Nanobody mutants against a bacterial DUF1579 protein

The target is a bacterial DUF1579 domain-containing protein.

Target sequence: MQTEQQKEHAWLMKLCGDWTSKGEMAGEPGKPAETWESTERVSPVGDIWVQCEGRTEMKDGTIGTTVMTLGYDPATKEFVGNFIASMMTHMWIYEGALDAAEKVLTLNTEGPDFGKPGTYAKYKDVIEIIDDDHRTLTSWMHTDDGNWNQIMRADYSRKK

Starting nanobody, numbered sequentially along the chain: DVQLVESGGGLVQPGGSLRLSCAASGFTASSYALGWFRQAPGKEREFIGAIIALGFIAFYAVSVKGRFTISRDNSKNTLYLQMNSLRPEDTAVYYCAAISMSRSPEYKNKVYWGQGTLVTVSS

The two are predicted to dock like this:
Amino acid sequence: MQTEQQKEHAWLMKLCGDWTSKGEMAGEPGKPAETWESTERVSPVGDIWVQCEGRTEMKDGTIGTTVMTLGYDPATKEFVGNFIASMMTHMWIYEGALDAAEKVLTLNTEGPDFGKPGTYAKYKDVIEIIDDDHRTLTSWMHTDDGNWNQIMRADYSRKK
Amino acid sequence: DVQLVESGGGLVQPGGSLRLSCAASGFTASSYALGWFRQAPGKEREFIGAIIALGFIAFYAVSVKGRFTISRDNSKNTLYLQMNSLRPEDTAVYYCAAISMSRSPEYKNKVYWGQGTLVTVSS
Repeated sequence: MQTEQQKEHAWLMKLCGDWTSKGEMAGEPGKPAETWESTERVSPVGDIWVQCEGRTEMKDGTIGTTVMTLGYDPATKEFVGNFIASMMTHMWIYEGALDAAEKVLTLNTEGPDFGKPGTYAKYKDVIEIIDDDHRTLTSWMHTDDGNWNQIMRADYSRKK
Repeated sequence: DVQLVESGGGLVQPGGSLRLSCAASGFTASSYALGWFRQAPGKEREFIGAIIALGFIAFYAVSVKGRFTISRDNSKNTLYLQMNSLRPEDTAVYYCAAISMSRSPEYKNKVYWGQGTLVTVSS
């Protein structure tokens, strides 16, 4: 069954293509920050969904894989989706909204609160389109003091 | 079974630095976040920070952000805590933890703790 494509679905299609990504994590003091590099292929499912398949090979030969699936539900007027990774059994379920400038997609979710095991915390993943060939993904955790702590950043560049 | 062994604690002067290590074993393909907690005498255990997804995602408590750094050596299955600019209020027993991310009833909310290592910051 086909459905009529909305402008929100068309926005998601801007993500399609092949990407490299670069992230940073803290290293030992006095040493350069450690970085990781990944590839991601974003493919359409019909003209209303995207599936983002990421792959990272680590220094020890370990392979990490990820799948993010994103769509938009016209009935609820919300972006929807999920995220899974080969090293986690928790599936992150998204509900989100695009900003008025149509540059920033905020995906709200929830999952384990690692500071309070046995409880859940609010999280968000934020996709920002910089230009046709660059975007960022940031992840944030809501903390008890009412603030959002950034817990991950990756910078994506389109392969040409 | 997951086992965690901390080391590197000791006495240090204010403004000093110390590096803690946590040797993990029994870690397989299960979903665990690796983290550090601390407990000062007479206080509740406090979250310091954690990493998940083999190091891709890191969290820090506000009280230590910018001063403490968590890192992991995946080849040695070892978690580190680098503590800089130490203050007397950082005095505590420091614990390494493996926090289950599994939704399985048998493992949901399960936390494996190390034995702890004492850090004393005193002039």

All structures and outcomes here are computed predictions, not measurements.

1. The first mutant changes the binder's A to G at position 33 in CDR1 and L to I at position 54 in CDR2. Predicted binding verdict: worsened. One mutation removes a methyl group and the other moves a branch closer to the backbone. Neither the start nor the mutant docks reliably, so contacts cannot explain the drop. The start remains the running best.

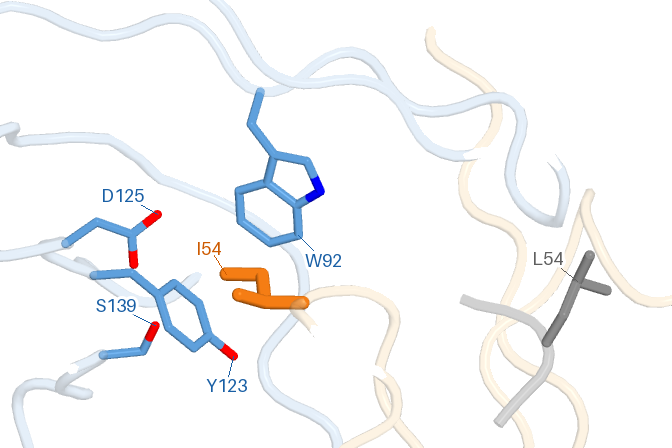
L to I at position 54 near target W92, Y123 and D125, with the old binder laid onto the new pose, the old side chain gray, the new one orange and target residues blue. Throughout, dashed lines are the polar contacts of just the one model drawn; the text counts only contacts that most of the models share.

2. What G to R at position 55 in CDR2 does is reduce predicted binding. A long, positive side chain replaces flexible glycine, but with the binder's placement still uncertain, no target contact can be blamed.

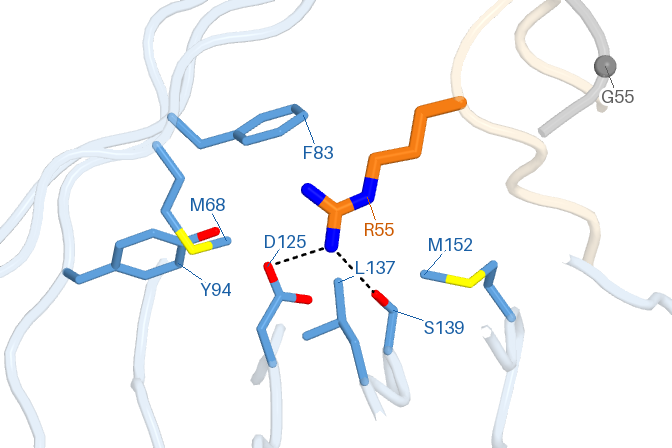
G to R at position 55, overlaid in the new pose near target F83, Y94 and D125.

3. Against the target, V to F at position 111 in CDR3 makes for a worse predicted binder. The ring may be too bulky here, although neither design has a pose firm enough to check this.

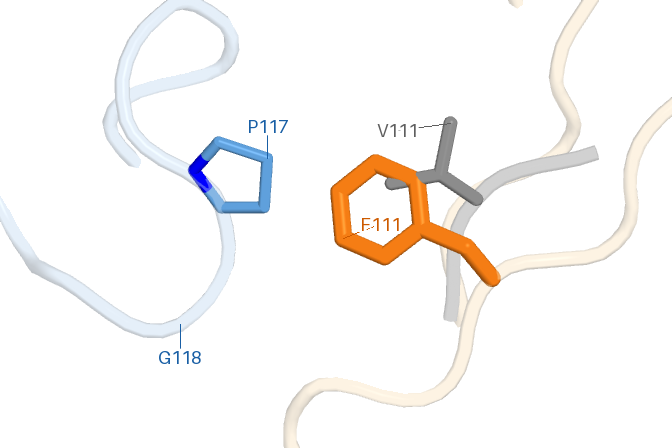
V to F at position 111, with target P117 and G118.

4. A to Y at position 58 in CDR2 is predicted, relative to the running best, to be neutral for binding. The added aromatic surface leaves the docking unresolved, and the binder keeps A58.

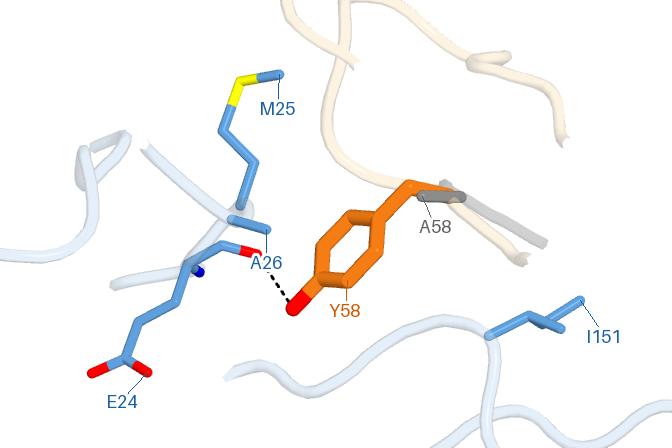
A to Y at position 58, with target E24, M25, A26 and I151.

5. Predicted binding verdict, S to G at position 102 in the binder's CDR3: steady. The start offers no dependable contacts for comparison, and the new glycine only grazes target T89. The mutation is not kept.

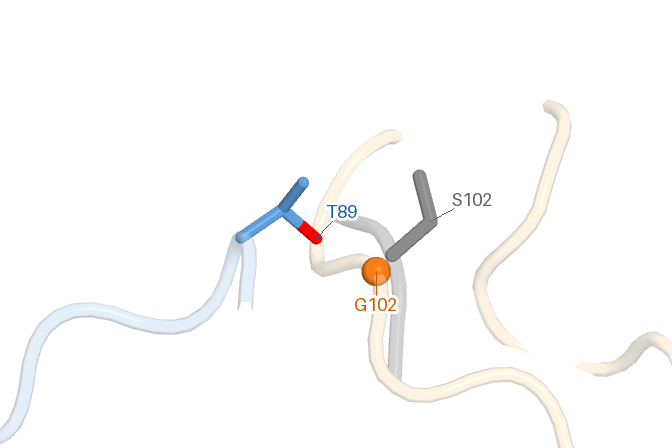
S to G at position 102, with target T89.

6. What G to N at position 55 in CDR2 and S to A at position 102 in CDR3 do together is leave predicted binding as it was. Binder N55 brushes target W36 and M58, and binder A102 just reaches target T89. Such light contacts apparently add little, and the start is still the running best.

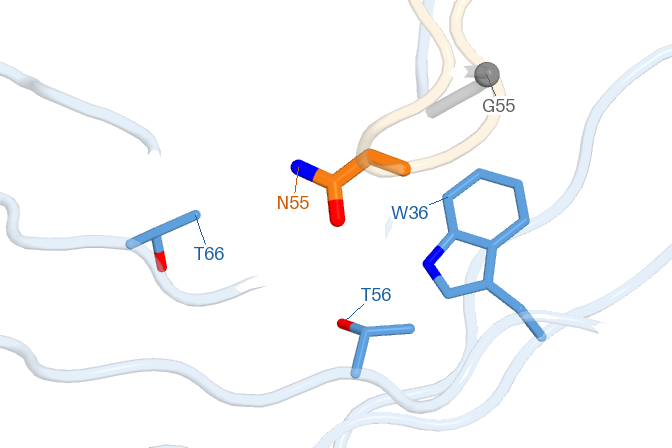
G to N at position 55, overlaid in the new pose near target W36, T56 and T66.

7. Against the target, A to K at position 50 with F to M at position 59, both in CDR2, makes for a worse predicted binder. The pair adds a charge and removes an aromatic ring. Either could be costly, but there is no trustworthy pose to show how.

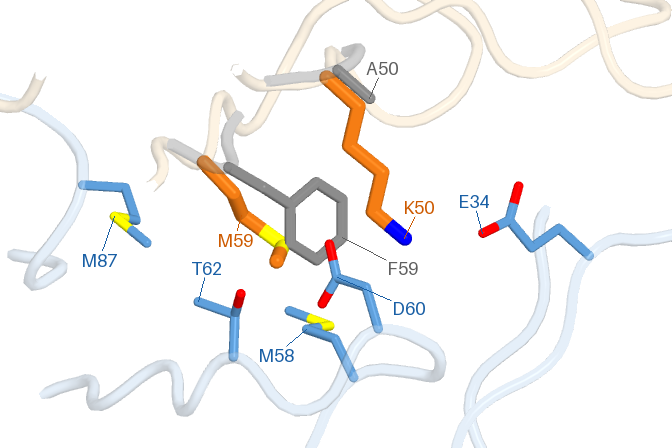
A to K at position 50 and F to M at position 59, overlaid in the new pose near target E34, M58 and M87.

8. G to D at position 55 in CDR2 is predicted, relative to the running best, to benefit binding. The binder now takes up a credible pose, with its D55 lightly touching target M58 and K59. Attraction to that lysine would fit arginine doing worse here and asparagine, in a double mutant, changing little, though the contact is too slight to be sure. This mutant becomes the running best.

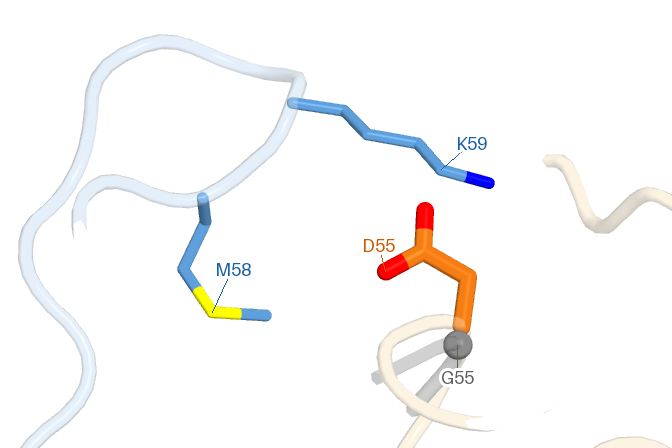
G to D at position 55, overlaid in the new pose near target M58 and K59.

9. Predicted binding verdict, R to Y at position 103 and N to F at position 109 in the binder's CDR3: worsened. In the running best, R103 lies against target H90 and I93, and binder N109 against target G118. With both aromatics in place, the pose becomes unreliable. One or both rings may fit poorly, and neither is kept.

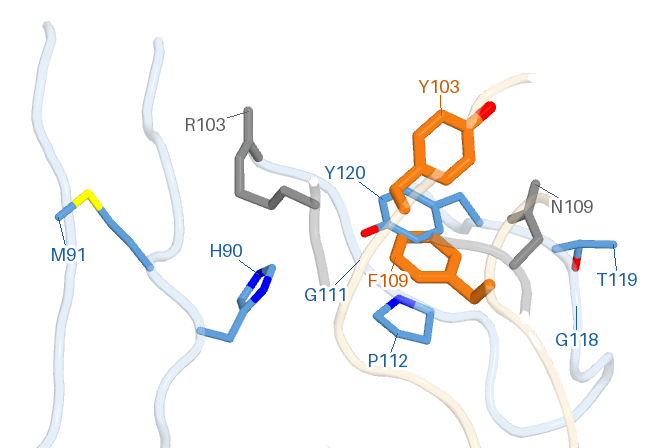
R to Y at position 103 and N to F at position 109, laid onto the earlier pose near target H90, M91 and G118.

10. What K to R at position 108 in CDR3 does is leave predicted binding about where it was. Both long, positive side chains rest on target Y120, which may make them interchangeable. Binder R103 also picks up target M91, without evident benefit. The running best keeps K108.

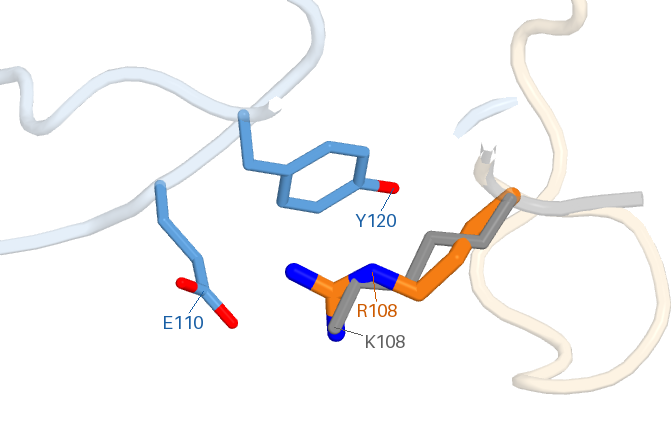
K to R at position 108, with target E110 and Y120.

11. Against the target, A to G at position 53 with D to G at position 55 makes for an essentially unchanged binder in the prediction. Both sit in CDR2. Position 53 goes from packing against target M87 to skimming M87 and M88, and position 55 loses its light touch on target M58 and K59. The contacts do not explain why this costs nothing, but the aspartate appears dispensable in this setting. The running best retains A53 and D55.

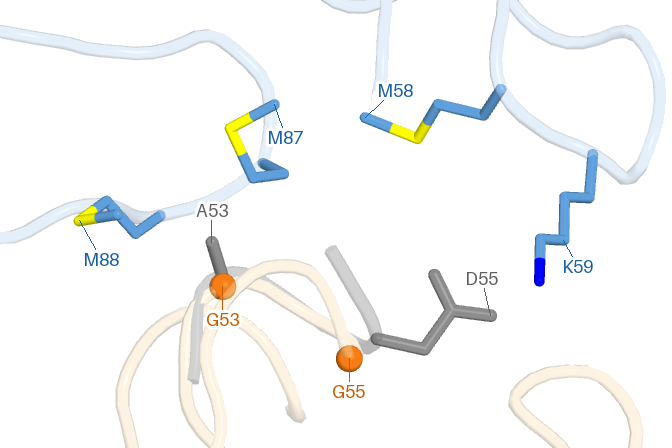
A to G at position 53 and D to G at position 55, with target M58, K59, M87 and M88.

12. S to R at position 30 in CDR1 is expected, relative to the running best, to be beneficial for binding. Serine contacts target M88 and shares a backbone-to-backbone hydrogen bond with target T89. Arginine preserves both, adds packing against target M87, and hydrogen-bonds to the backbone of target S86. Its own backbone makes a further bond to T89, and binder R103 gains contact with target M91. Arginine probably suits this loop because its hydrocarbon stem can lie along the methionines while its polar tip reaches the backbone. R30 joins D55 in the running best.

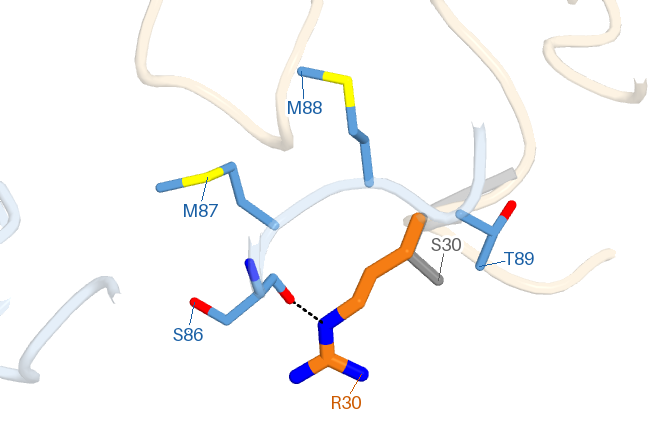
S to R at position 30, with target S86, M87, M88 and T89.

13. Predicted binding verdict, L to V at position 54 in the binder's CDR2: worsened. Valine still meets target M87, as leucine does, but neighbouring binder A53 loses its hold on that methionine. Branching next to the backbone may disturb the loop, which would also fit the isoleucine in mutant 1. L54 stays.

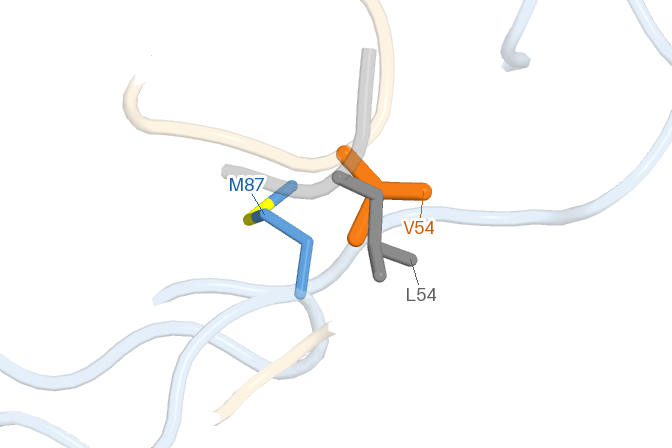
L to V at position 54, with target M87.

14. What A to L at position 50 and I to W at position 57, both in CDR2, do together is reduce predicted binding. Leucine presses against target F114, which alanine hardly reaches, and tryptophan extends beyond target M25 to F83 and M88. Binder F59 gains target M25, while binder N109 gains target T119 and a hydrogen bond to the target's G118 backbone. However, binder F56 loses target M25, and binder I99 and M101 both lose target F114. The extra bulk seems to displace useful packing, though neither mutation can be singled out. Both are dropped.

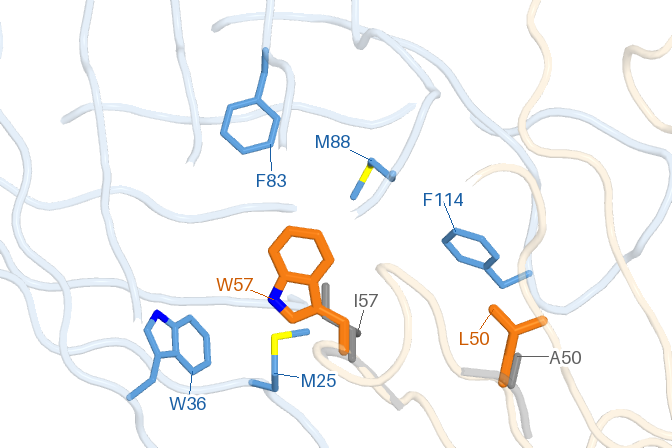
A to L at position 50 and I to W at position 57, with target M25, F83, M88 and F114.

15. Against the target, M to N at position 101 in CDR3 makes for a worse predicted binder. The packing and backbone hydrogen bond with target H90 survive, but contact with target F114 disappears. Short, polar asparagine probably cannot cover that ring as methionine does. A new backbone hydrogen bond from binder G66 to target E28 does not compensate, and the binder keeps M101.

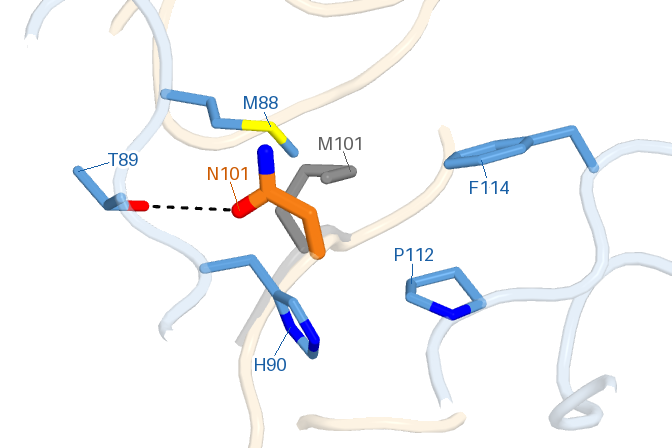
M to N at position 101, with target H90, P112 and F114.

16. I to L at position 57 in CDR2 with K to R at position 108 in CDR3 is predicted, relative to the running best, to benefit binding. Position 57 still rests on target M25 and position 108 on target Y120, while binder F56 loses target M25, so the contacts do not account for the gain. The neutral result of mutant 10 hints at a role for leucine, but that test used an earlier background and leucine is not tried alone. Both mutations enter the running best.

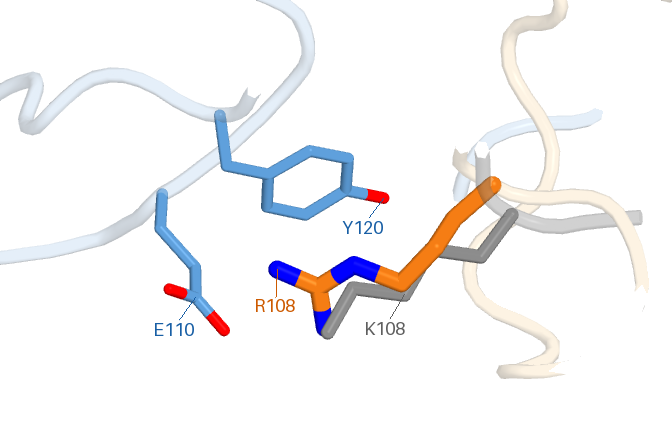
K to R at position 108, with target E110 and Y120.

17. Predicted binding verdict, N to H at position 109 in the binder's CDR3: steady. Histidine keeps asparagine's contact with target G118 and adds a hydrogen bond to its backbone. That bond may merely replace one to water. The running best keeps N109.

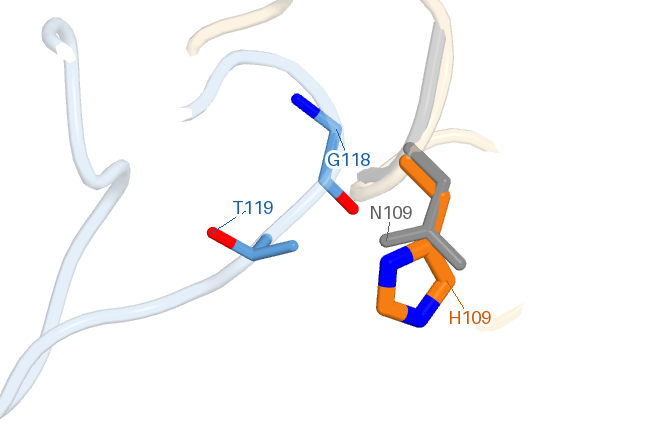
N to H at position 109, with target G118 and T119.

18. What R to G at position 30 in CDR1 does is sharply reduce predicted binding. Only the backbone-to-backbone hydrogen bond with target T89 remains. The bond to target S86 and the packing along target M87 and M88 are gone, supporting the idea that the arginine side chain anchors this loop. Glycine may also loosen CDR1, and it is not kept.

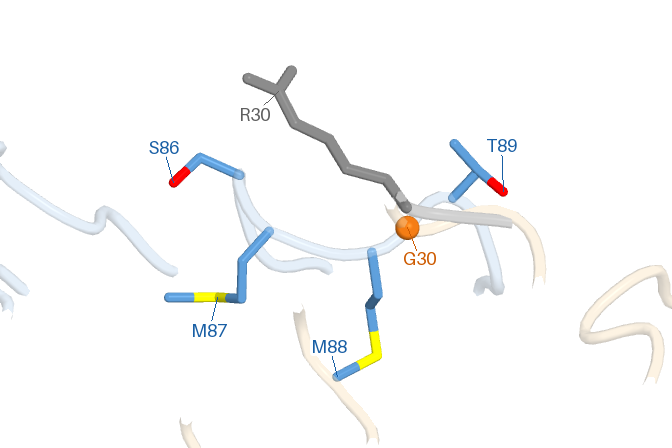
R to G at position 30, with target S86, M87, M88 and T89.

The overall best is mutant 16, which carries S to R at position 30, G to D at position 55, I to L at position 57 and K to R at position 108. Its predicted binding is far better than the start's, and its interface is modelled with moderate confidence.

Final sequence: DVQLVESGGGLVQPGGSLRLSCAASGFTARSYALGWFRQAPGKEREFIGAIIALDFLAFYAVSVKGRFTISRDNSKNTLYLQMNSLRPEDTAVYYCAAISMSRSPEYRNKVYWGQGTLVTVSS

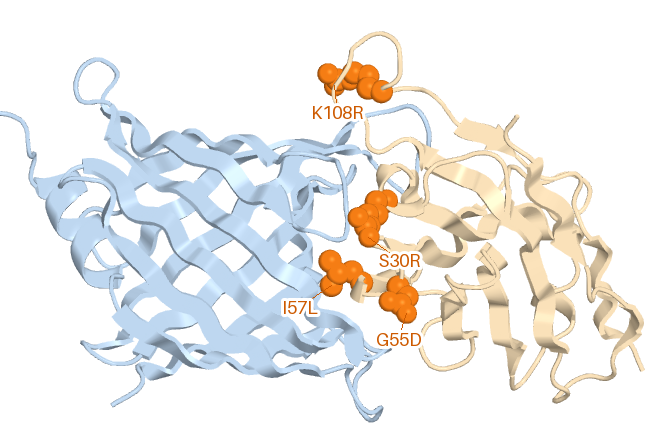
The whole final complex, with the target pale blue, the binder pale orange and side chains that differ from the start as orange spheres.

The predictions favor a binder that grips the target's S86 to M91 loop and covers its F114 and P117 with nonpolar side chains. On the loop, the best-supported choice is arginine at binder position 30, offering both length and hydrogen bonding. Binder A53 and L54 meet target M87, and binder M101 and R103 meet target H90. Binder A33, F47, A50, I52, F59, I99 and M101 surround target F114, while binder F37, I99, V111 and W113 cover target P117.

Elsewhere, the favored design places aromatic F56 against target W36 and M58, leucine at 57 against target M25, and a long, positive side chain at 108 against target Y120. Aspartate at 55, near target K59, helps depending on context. The predictions argue against glycine at binder position 30, valine at 54, arginine at 55, asparagine at 101 and phenylalanine at 111. They also disfavor paired aromatics at 103 and 109, and enlarging 50 and 57 together, where new contacts come at the expense of existing packing.